Researcher: The target's only phenylalanine sits in a site made mostly of strands, on a bacterial ATP synthase F1 delta/epsilon subunit N-terminal domain-containing protein. The binder is an antibody Fv.

Target: MKLSIIDTEKTTTHTVNWVELNTPVGNMVIQEKHAPIVVELAPQQELLFELKNGEKQSITIVQGVAHVTREEVKILLPLAL

Starting design: VH: QVQLVQSGAEVKKPGSSVKVSCKASGGVSVISYVSWVRQAPGQGLEWMGWIYPSKGTTNYAQKFQGRVIITADESSNTAYMELNSLKSEDTAVYYCAKFMNLDPTSGYPGPTGGLYIWGQGTMVTVSS VL: DIVLTQTPLSLPVSLGDQASISCRSSQSVVDSDGDTLLHWYLQKPGQSPKLLIYKVSNRFSGVPDRFSGSGSGTDFTLKISRVEAEDLGVYFCSQQDPDYRLTFGAGTKLELK

The predicted pose of the binder on its target:
Amino acid sequence: MKLSIIDTEKTTTHTVNWVELNTPVGNMVIQEKHAPIVVELAPQQELLFELKNGEKQSITIVQGVAHVTREEVKILLPLAL
Amino acid sequence: QVQLVQSGAEVKKPGSSVKVSCKASGGVSVISYVSWVRQAPGQGLEWMGWIYPSKGTTNYAQKFQGRVIITADESSNTAYMELNSLKSEDTAVYYCAKFMNLDPTSGYPGPTGGLYIWGQGTMVTVSS
Amino acid sequence: DIVLTQTPLSLPVSLGDQASISCRSSQSVVDSDGDTLLHWYLQKPGQSPKLLIYKVSNRFSGVPDRFSGSGSGTDFTLKISRVEAEDLGVYFCSQQDPDYRLTFGAGTKLELK
């Protein structure tokens, strides 16, 4: 599954097994073929994901929105990380 | 809410060990970098080391190499710092803290944004 | 190890003054991506440190715009344009090397005259 992190300066792309979103209404895990959704991310919390090699990583989200499709997750950040 | 909650104050004798816990909650995880910093009374901040728990990788300040053990339990979302062979100069407040993980131009996320969440601190007193 | 030297160690001010705190590193603090991993923290009495400025000049969320950071190479400065009572405490600079090992300056105590 493709994870794209898009800020005002750059786009970074990861190939991931899953993405974990922290939202104001709760935590949710996104895997391939998840139903489409658009959610606001909880501020100052972490976006977590697992790379294909099994390495887990996190990115701190000051402010952002997740666009989920069946094949990819786009994280839209209004400010550069 | 985002927080790191540490275990309570401890009084120890020289030559003993202490293990301080740090539980993360509110949308932060111990799967990536957790750092430990101490502050002796009336003194500055001293970095002790970090752990990257999902990789099992640690990095210790040279001063603490061989005396400090930093571990984490992903299932309980808790990190630990153990300091062995305690001396009176180890009397300090011990903090856990998490880095702000940023996604640099290289596309490899790293702990490059400084320590944005700190635990409340754990006072460790070493006296005979 | 990278040594950070802060000056002054004590900075007496009146409320409303402009304040300036210097941090000098023993060597360059630029990482392999060209980022300068130099950060500033405030520790108020009885509290944990709080992040103010990251990567030289970026204010952390919720930090008032009277705080500004600047510098390059080995010389860095934190400025407070108009000191308020809530700004009193100890200011630390810190840096991260390419292995993300940290060092801290000794601190600058901002206090009332």

How should I read the results?

Modeller: Structures and outcomes alike are computed, not measured, and reflect how a model rates each variant's interface. HC and LC are the binder's heavy and light chains, each numbered sequentially. Every variant is built on and compared with the incumbent, the best design so far.

Researcher: What does HC N101Y+Y108I do?

Modeller: It is predicted to weaken binding greatly. In CDR-H3, HC Asn101 hydrogen bonds to target Ser58 and Thr60 and pairs backbones with the latter, while HC Tyr108 rests on target Gln57. A bulky ring may not fit the asparagine's place, but the model cannot position this variant reliably, and either edit could be responsible.

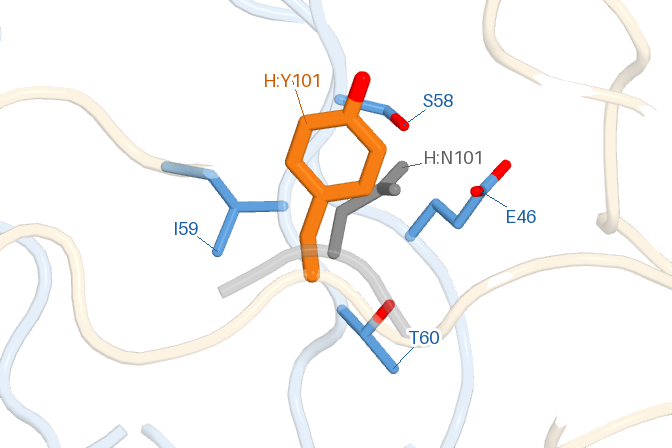
HC N101Y laid onto the earlier pose near target Ser58 and Thr60, with the old side chain gray, the new one orange and target residues blue. Each close-up shows one of several predicted models, with close polar atoms joined by dashes; a bond that most other predictions lack is treated as absent in the text.

Researcher: And HC Y116L + LC S61H?

Modeller: That scores below the incumbent. HC Tyr116, in CDR-H3, lies against target Gln44 and Thr60 and hydrogen bonds to the Gln44 backbone. LC Ser61, in CDR-L2, only grazes target Gln44 and Val62. The new pose is uncertain, though leucine has no hydroxyl to offer that backbone.

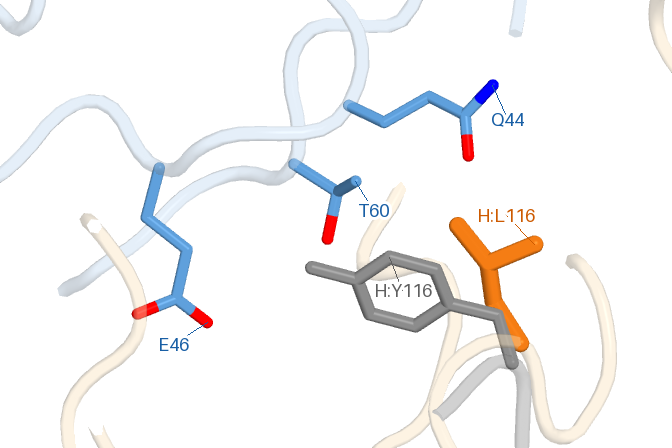
HC Y116L beside target Gln44, Glu46 and Thr60.

Researcher: What about HC N101H+D103S?

Modeller: By the model, it is far less likely to bind, and no dependable pose emerges. Besides altering the asparagine, it shortens HC Asp103 in CDR-H3, which hydrogen bonds with target Lys10 and Thr12 and touches Ile59. Serine may reach too little of that surface.

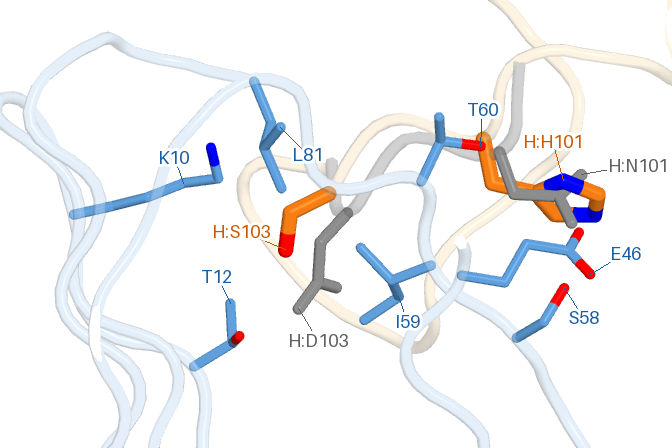
HC N101H+D103S laid onto the earlier pose near target Lys10, Thr12, Ser58 and Thr60.

Researcher: How does HC P104K+Y116K fare?

Modeller: It scores far below the incumbent, with its placement unresolved. HC Pro104, in CDR-H3, merely brushes target Lys10 and Thr12. A lysine there might repel target Lys10, while the other lysine gives up the tyrosine's flat packing surface.

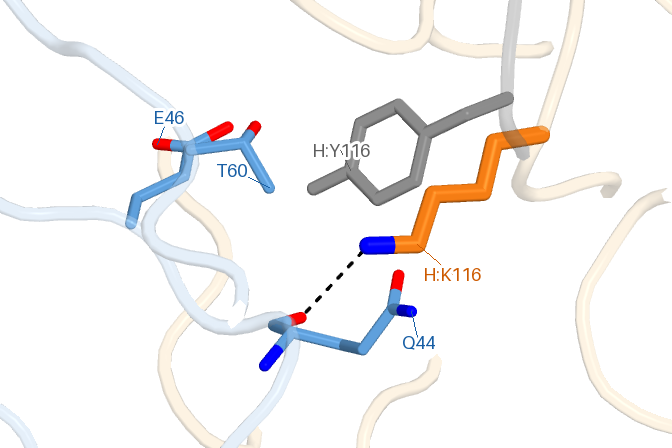
HC Y116K with target Gln44, Glu46 and Thr60.

Researcher: Next is HC I31S+D103L.

Modeller: This pair is predicted to strengthen binding and becomes the incumbent. HC Leu103 gives up the aspartate's hydrogen bonds but nestles against target Ile5, Lys10, Thr12 and Ile59. In CDR-H1, HC Ser31 still touches target Lys56 but loses the isoleucine's contact with Leu48. Nearby, HC Tyr108 gains target His14, and HC Pro109 gains target Ser58. I infer that the patch between the target's isoleucines suits hydrocarbon better than charge, although neither edit is tested alone.

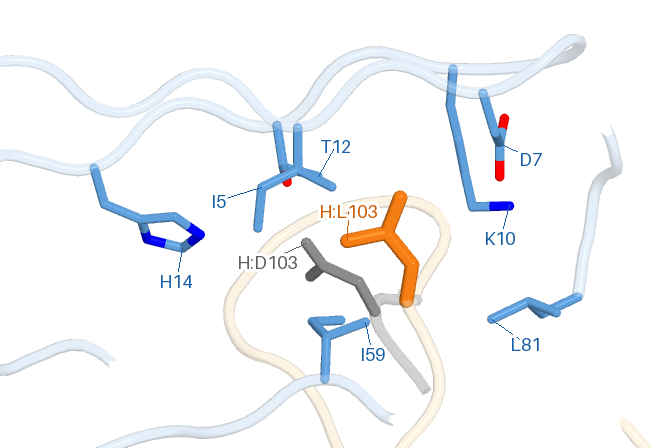
HC D103L among target Ile5, Lys10, Thr12 and Ile59.

Researcher: What happens with HC V28N+Y108T?

Modeller: The model expects it to destabilize the complex severely and offers no trustworthy pose. HC Val28, in CDR-H1, leans on target Glu46, and HC Tyr108 now spans target His14, Leu51 and Gln57. Threonine, like isoleucine earlier, is probably too short to cover what the ring covers.

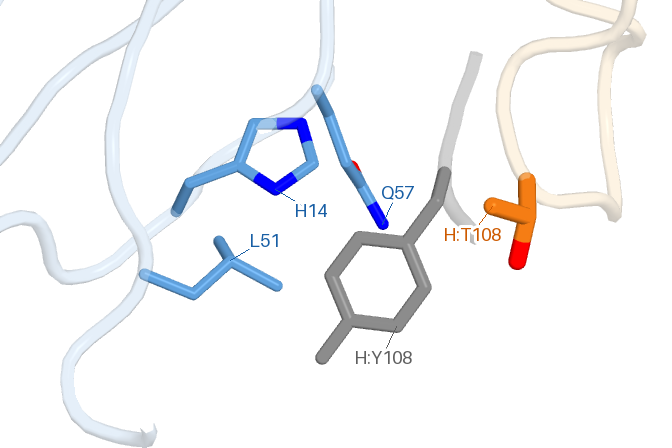
HC Y108T near target His14, Leu51 and Gln57.

Researcher: And HC L102V + LC F60S?

Modeller: Predicted binding is much weaker. HC Leu102, in CDR-H3, meets target Leu81, and LC Phe60, in CDR-L2, lightly touches target Gln44. Both edits shrink nonpolar side chains and may leave gaps, but the structure is too uncertain to show that.

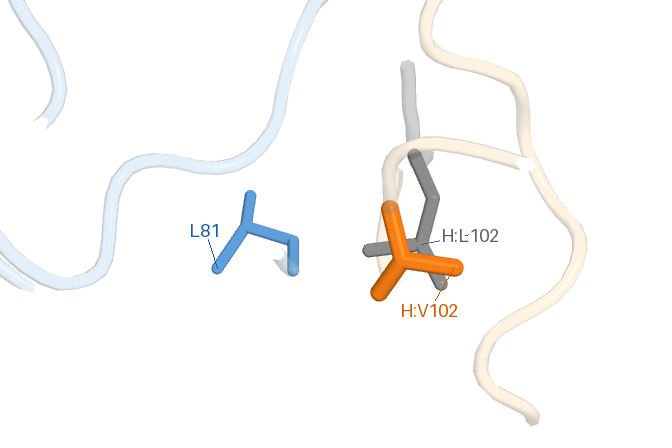
HC L102V laid onto the earlier pose beside target Leu81.

Researcher: What of HC K55R+L102I?

Modeller: It scores well below the incumbent, by a wide margin. HC Lys55, in CDR-H2, lies along target Glu55, and arginine keeps its charge. Isoleucine keeps leucine's size but, like valine, branches close to the backbone, which might suit this loop poorly. With no settled pose, the contacts cannot explain so large a drop.

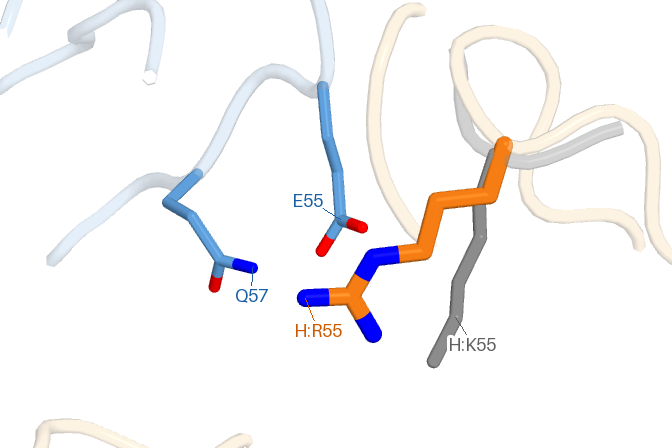
HC K55R laid onto the earlier pose near target Glu55 and Gln57.

Researcher: How about HC G27A+Y116V?

Modeller: The model rates it far less likely to bind and cannot place it with confidence. HC Gly27, in CDR-H1, pairs its backbone with that of target Glu46, an approach that even a methyl group might hinder. Valine also lacks the tyrosine's reach and hydroxyl.

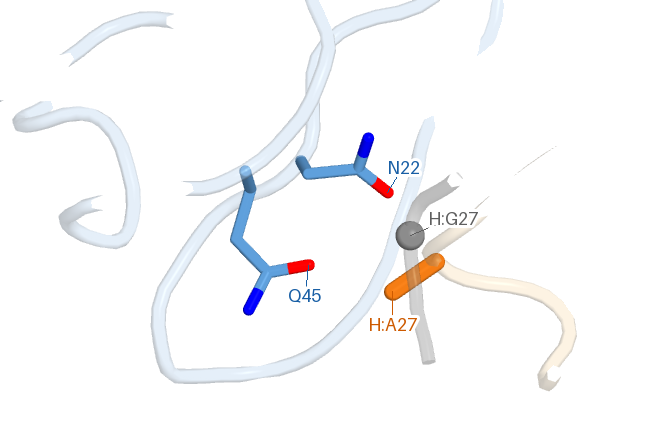
HC G27A near target Asn22 and Gln45.

Researcher: Then HC L102F + LC N58H?

Modeller: It is predicted to stabilize the complex and takes over as incumbent. HC Phe102 keeps the leucine's contact with target Leu81 and extends to Val62. A larger side chain without early branching plausibly covers these nonpolar loop residues better, which fits the valine and isoleucine results. LC position 58, in CDR-L2, makes no persistent contact before or after, though it could still contribute.

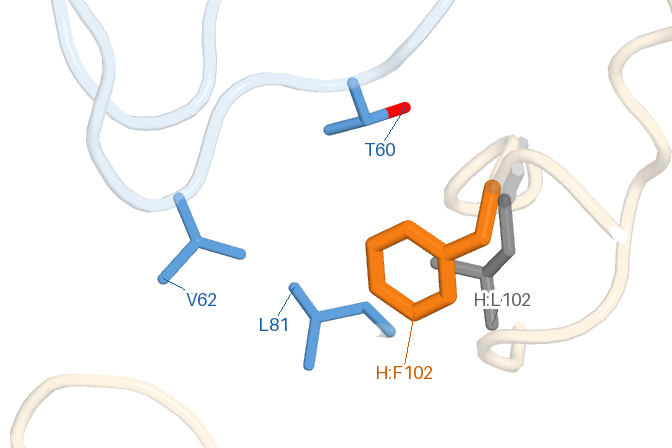
HC L102F with target Thr60, Val62 and Leu81.

Researcher: What does HC Y52H+P104V give?

Modeller: It scores above the incumbent, so both edits are kept. In CDR-H2, HC Tyr52 hydrogen bonds to the backbone of target Lys56, whereas histidine only skims Lys56 and Gln57. HC Val104 grazes target Lys10 as proline does, and HC Tyr108 loses target Gln57. These contacts do not explain the gain.

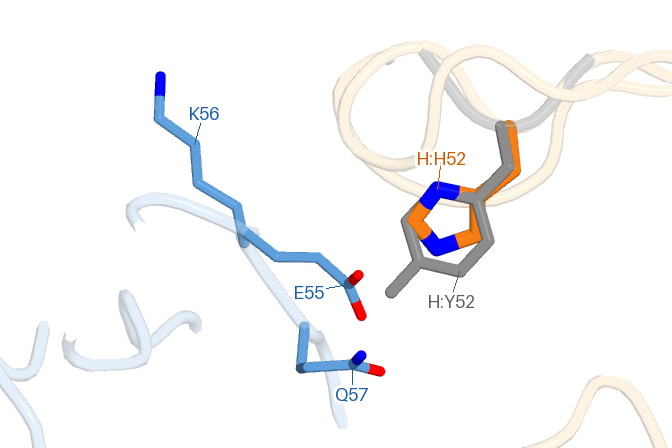
HC Y52H beside target Glu55, Lys56 and Gln57.

Researcher: And LC Y54T+P98S?

Modeller: By the model, this variant is more likely to bind, and it becomes the incumbent. Framework LC Tyr54 just reaches target Val62, while threonine has no lasting contact. LC position 98, in CDR-L3, has none with either side chain. Any benefit is presumably indirect, perhaps through how the loops settle.

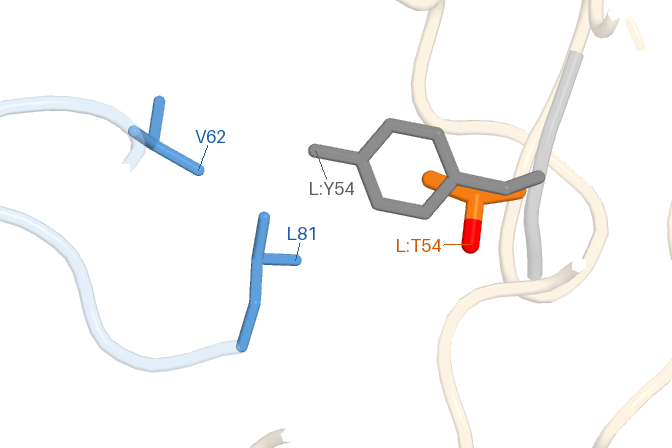
LC Y54T near target Val62 and Leu81.

Researcher: What about HC S29R+M100R?

Modeller: Binding is predicted to weaken, although the contacts persist. HC Arg29, in CDR-H1, keeps the serine's backbone hydrogen bond to target Glu46 and its contact with Leu48. HC Arg100, in CDR-H3, sits on target Thr60 as methionine does. Neither gains a salt bridge, so the charges may lose some surrounding water without compensation.

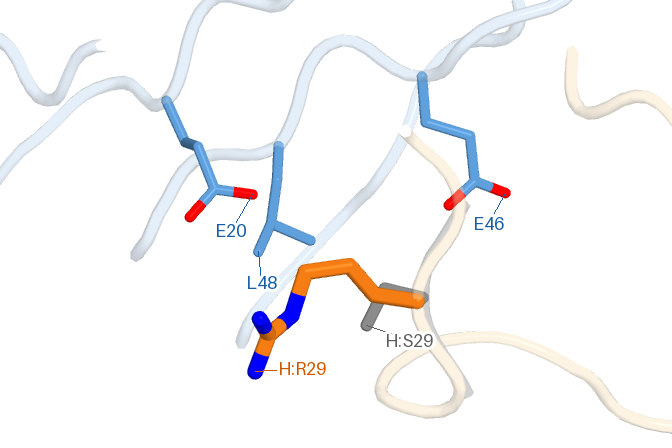
HC S29R with target Glu20, Glu46 and Leu48.

Researcher: How does HC S54N+N101P do?

Modeller: It falls far below the incumbent and has no reliable pose. HC Ser54, in CDR-H2, touches target Lys56 and hydrogen bonds to its backbone, where asparagine may be too long. Proline at HC position 101 has neither a backbone NH nor a side-chain amide, so it probably disrupts the bonding to target Ser58 and Thr60.

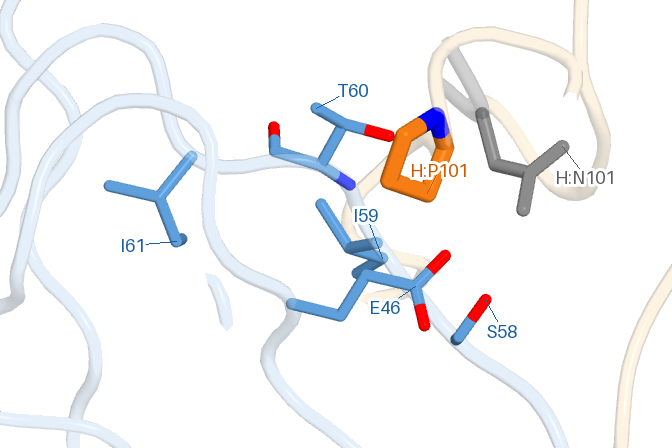
HC N101P laid onto the earlier pose along target Ser58, Ile59 and Thr60.

Researcher: And HC M100Y+G107M?

Modeller: A large loss of binding is predicted, with the arrangement left in doubt. HC Met100 rests on target Thr60, and HC Gly107, also in CDR-H3, hydrogen bonds through its backbone to target His14. A rigid ring may fit worse than methionine, or the loop may need glycine's flexibility.

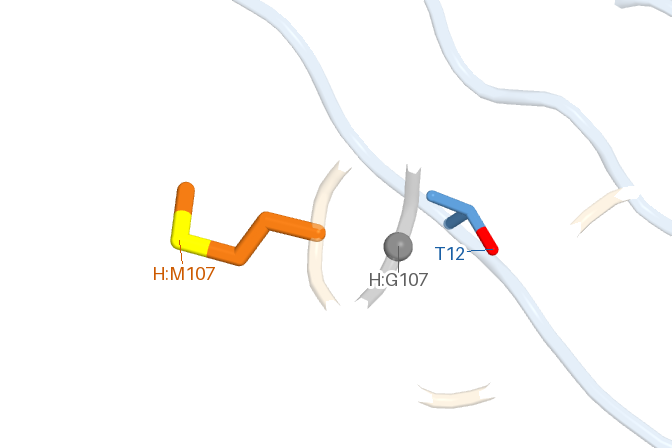
HC G107M near target Thr12.

Researcher: What comes of HC G26P+Y116D?

Modeller: It is predicted to destabilize the complex heavily, and the model finds no convincing placement. HC Gly26, in CDR-H1, has only slight contact with target Gln45, but proline could distort the neighbouring backbone pairing. Aspartate removes the tyrosine's ring and may put a negative charge near target Glu46.

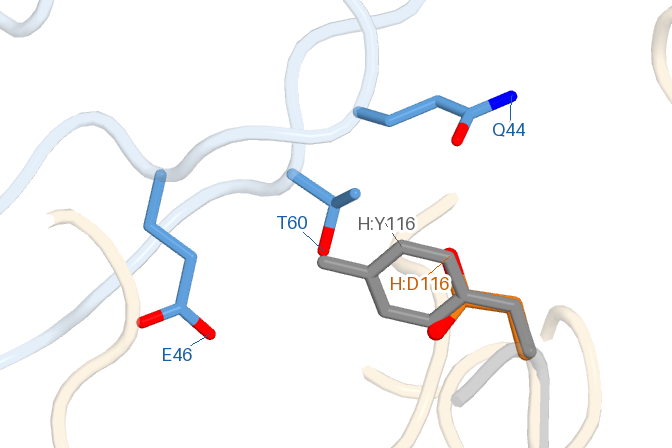
HC Y116D laid onto the earlier pose near target Gln44, Glu46 and Thr60.

Researcher: Which design comes out best overall?

Modeller: The one carrying HC I31S+Y52H+L102F+D103L+P104V and LC Y54T+N58H+P98S. It scores far above the start, with a confidently modelled interface in which LC His58 now touches target Leu81.

Final design: VH: QVQLVQSGAEVKKPGSSVKVSCKASGGVSVSSYVSWVRQAPGQGLEWMGWIHPSKGTTNYAQKFQGRVIITADESSNTAYMELNSLKSEDTAVYYCAKFMNFLVTSGYPGPTGGLYIWGQGTMVTVSS VL: DIVLTQTPLSLPVSLGDQASISCRSSQSVVDSDGDTLLHWYLQKPGQSPKLLITKVSHRFSGVPDRFSGSGSGTDFTLKISRVEAEDLGVYFCSQQDSDYRLTFGAGTKLELK

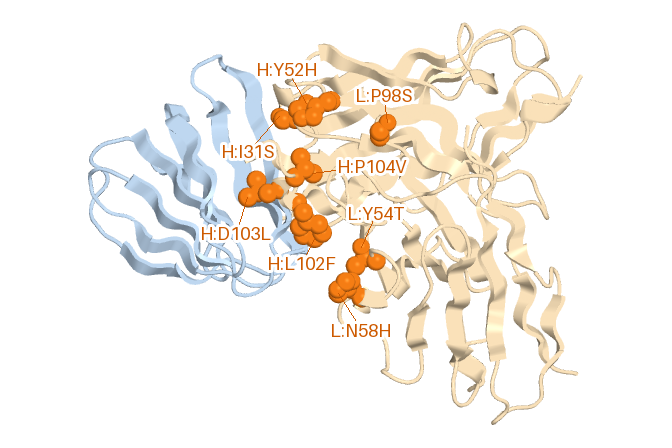
The whole final complex, with the target pale blue, the binder pale orange and side chains that differ from the start as orange spheres.

Researcher: So what does this target want from a binder?

Modeller: The predictions favor backbone pairing with its strands, from HC Gly27 to target Glu46 and from HC Asn101 to target Thr60. Polar side chains support this: HC Ser32 and Asn101 bond to target Ser58, HC Lys98 forms a salt bridge with target Glu46, and HC Glu74 forms one with target Lys56.

Around that, they favor nonpolar cover from CDR-H3: Phe102 over target Val62 and Leu81, Leu103 against target Ile5 and Ile59, and Pro109 on target Phe49. Tyrosine is preferred at HC position 108, by target His14 and Leu51, and at HC position 116, by target Gln44 and Thr60.

They disfavor replacing HC Asn101 or either of those tyrosines, enlarging the contacting glycines, putting valine or isoleucine at HC position 102, and adding charges that find no partner. Since every variant changes two residues, each preference is an inference from paired edits.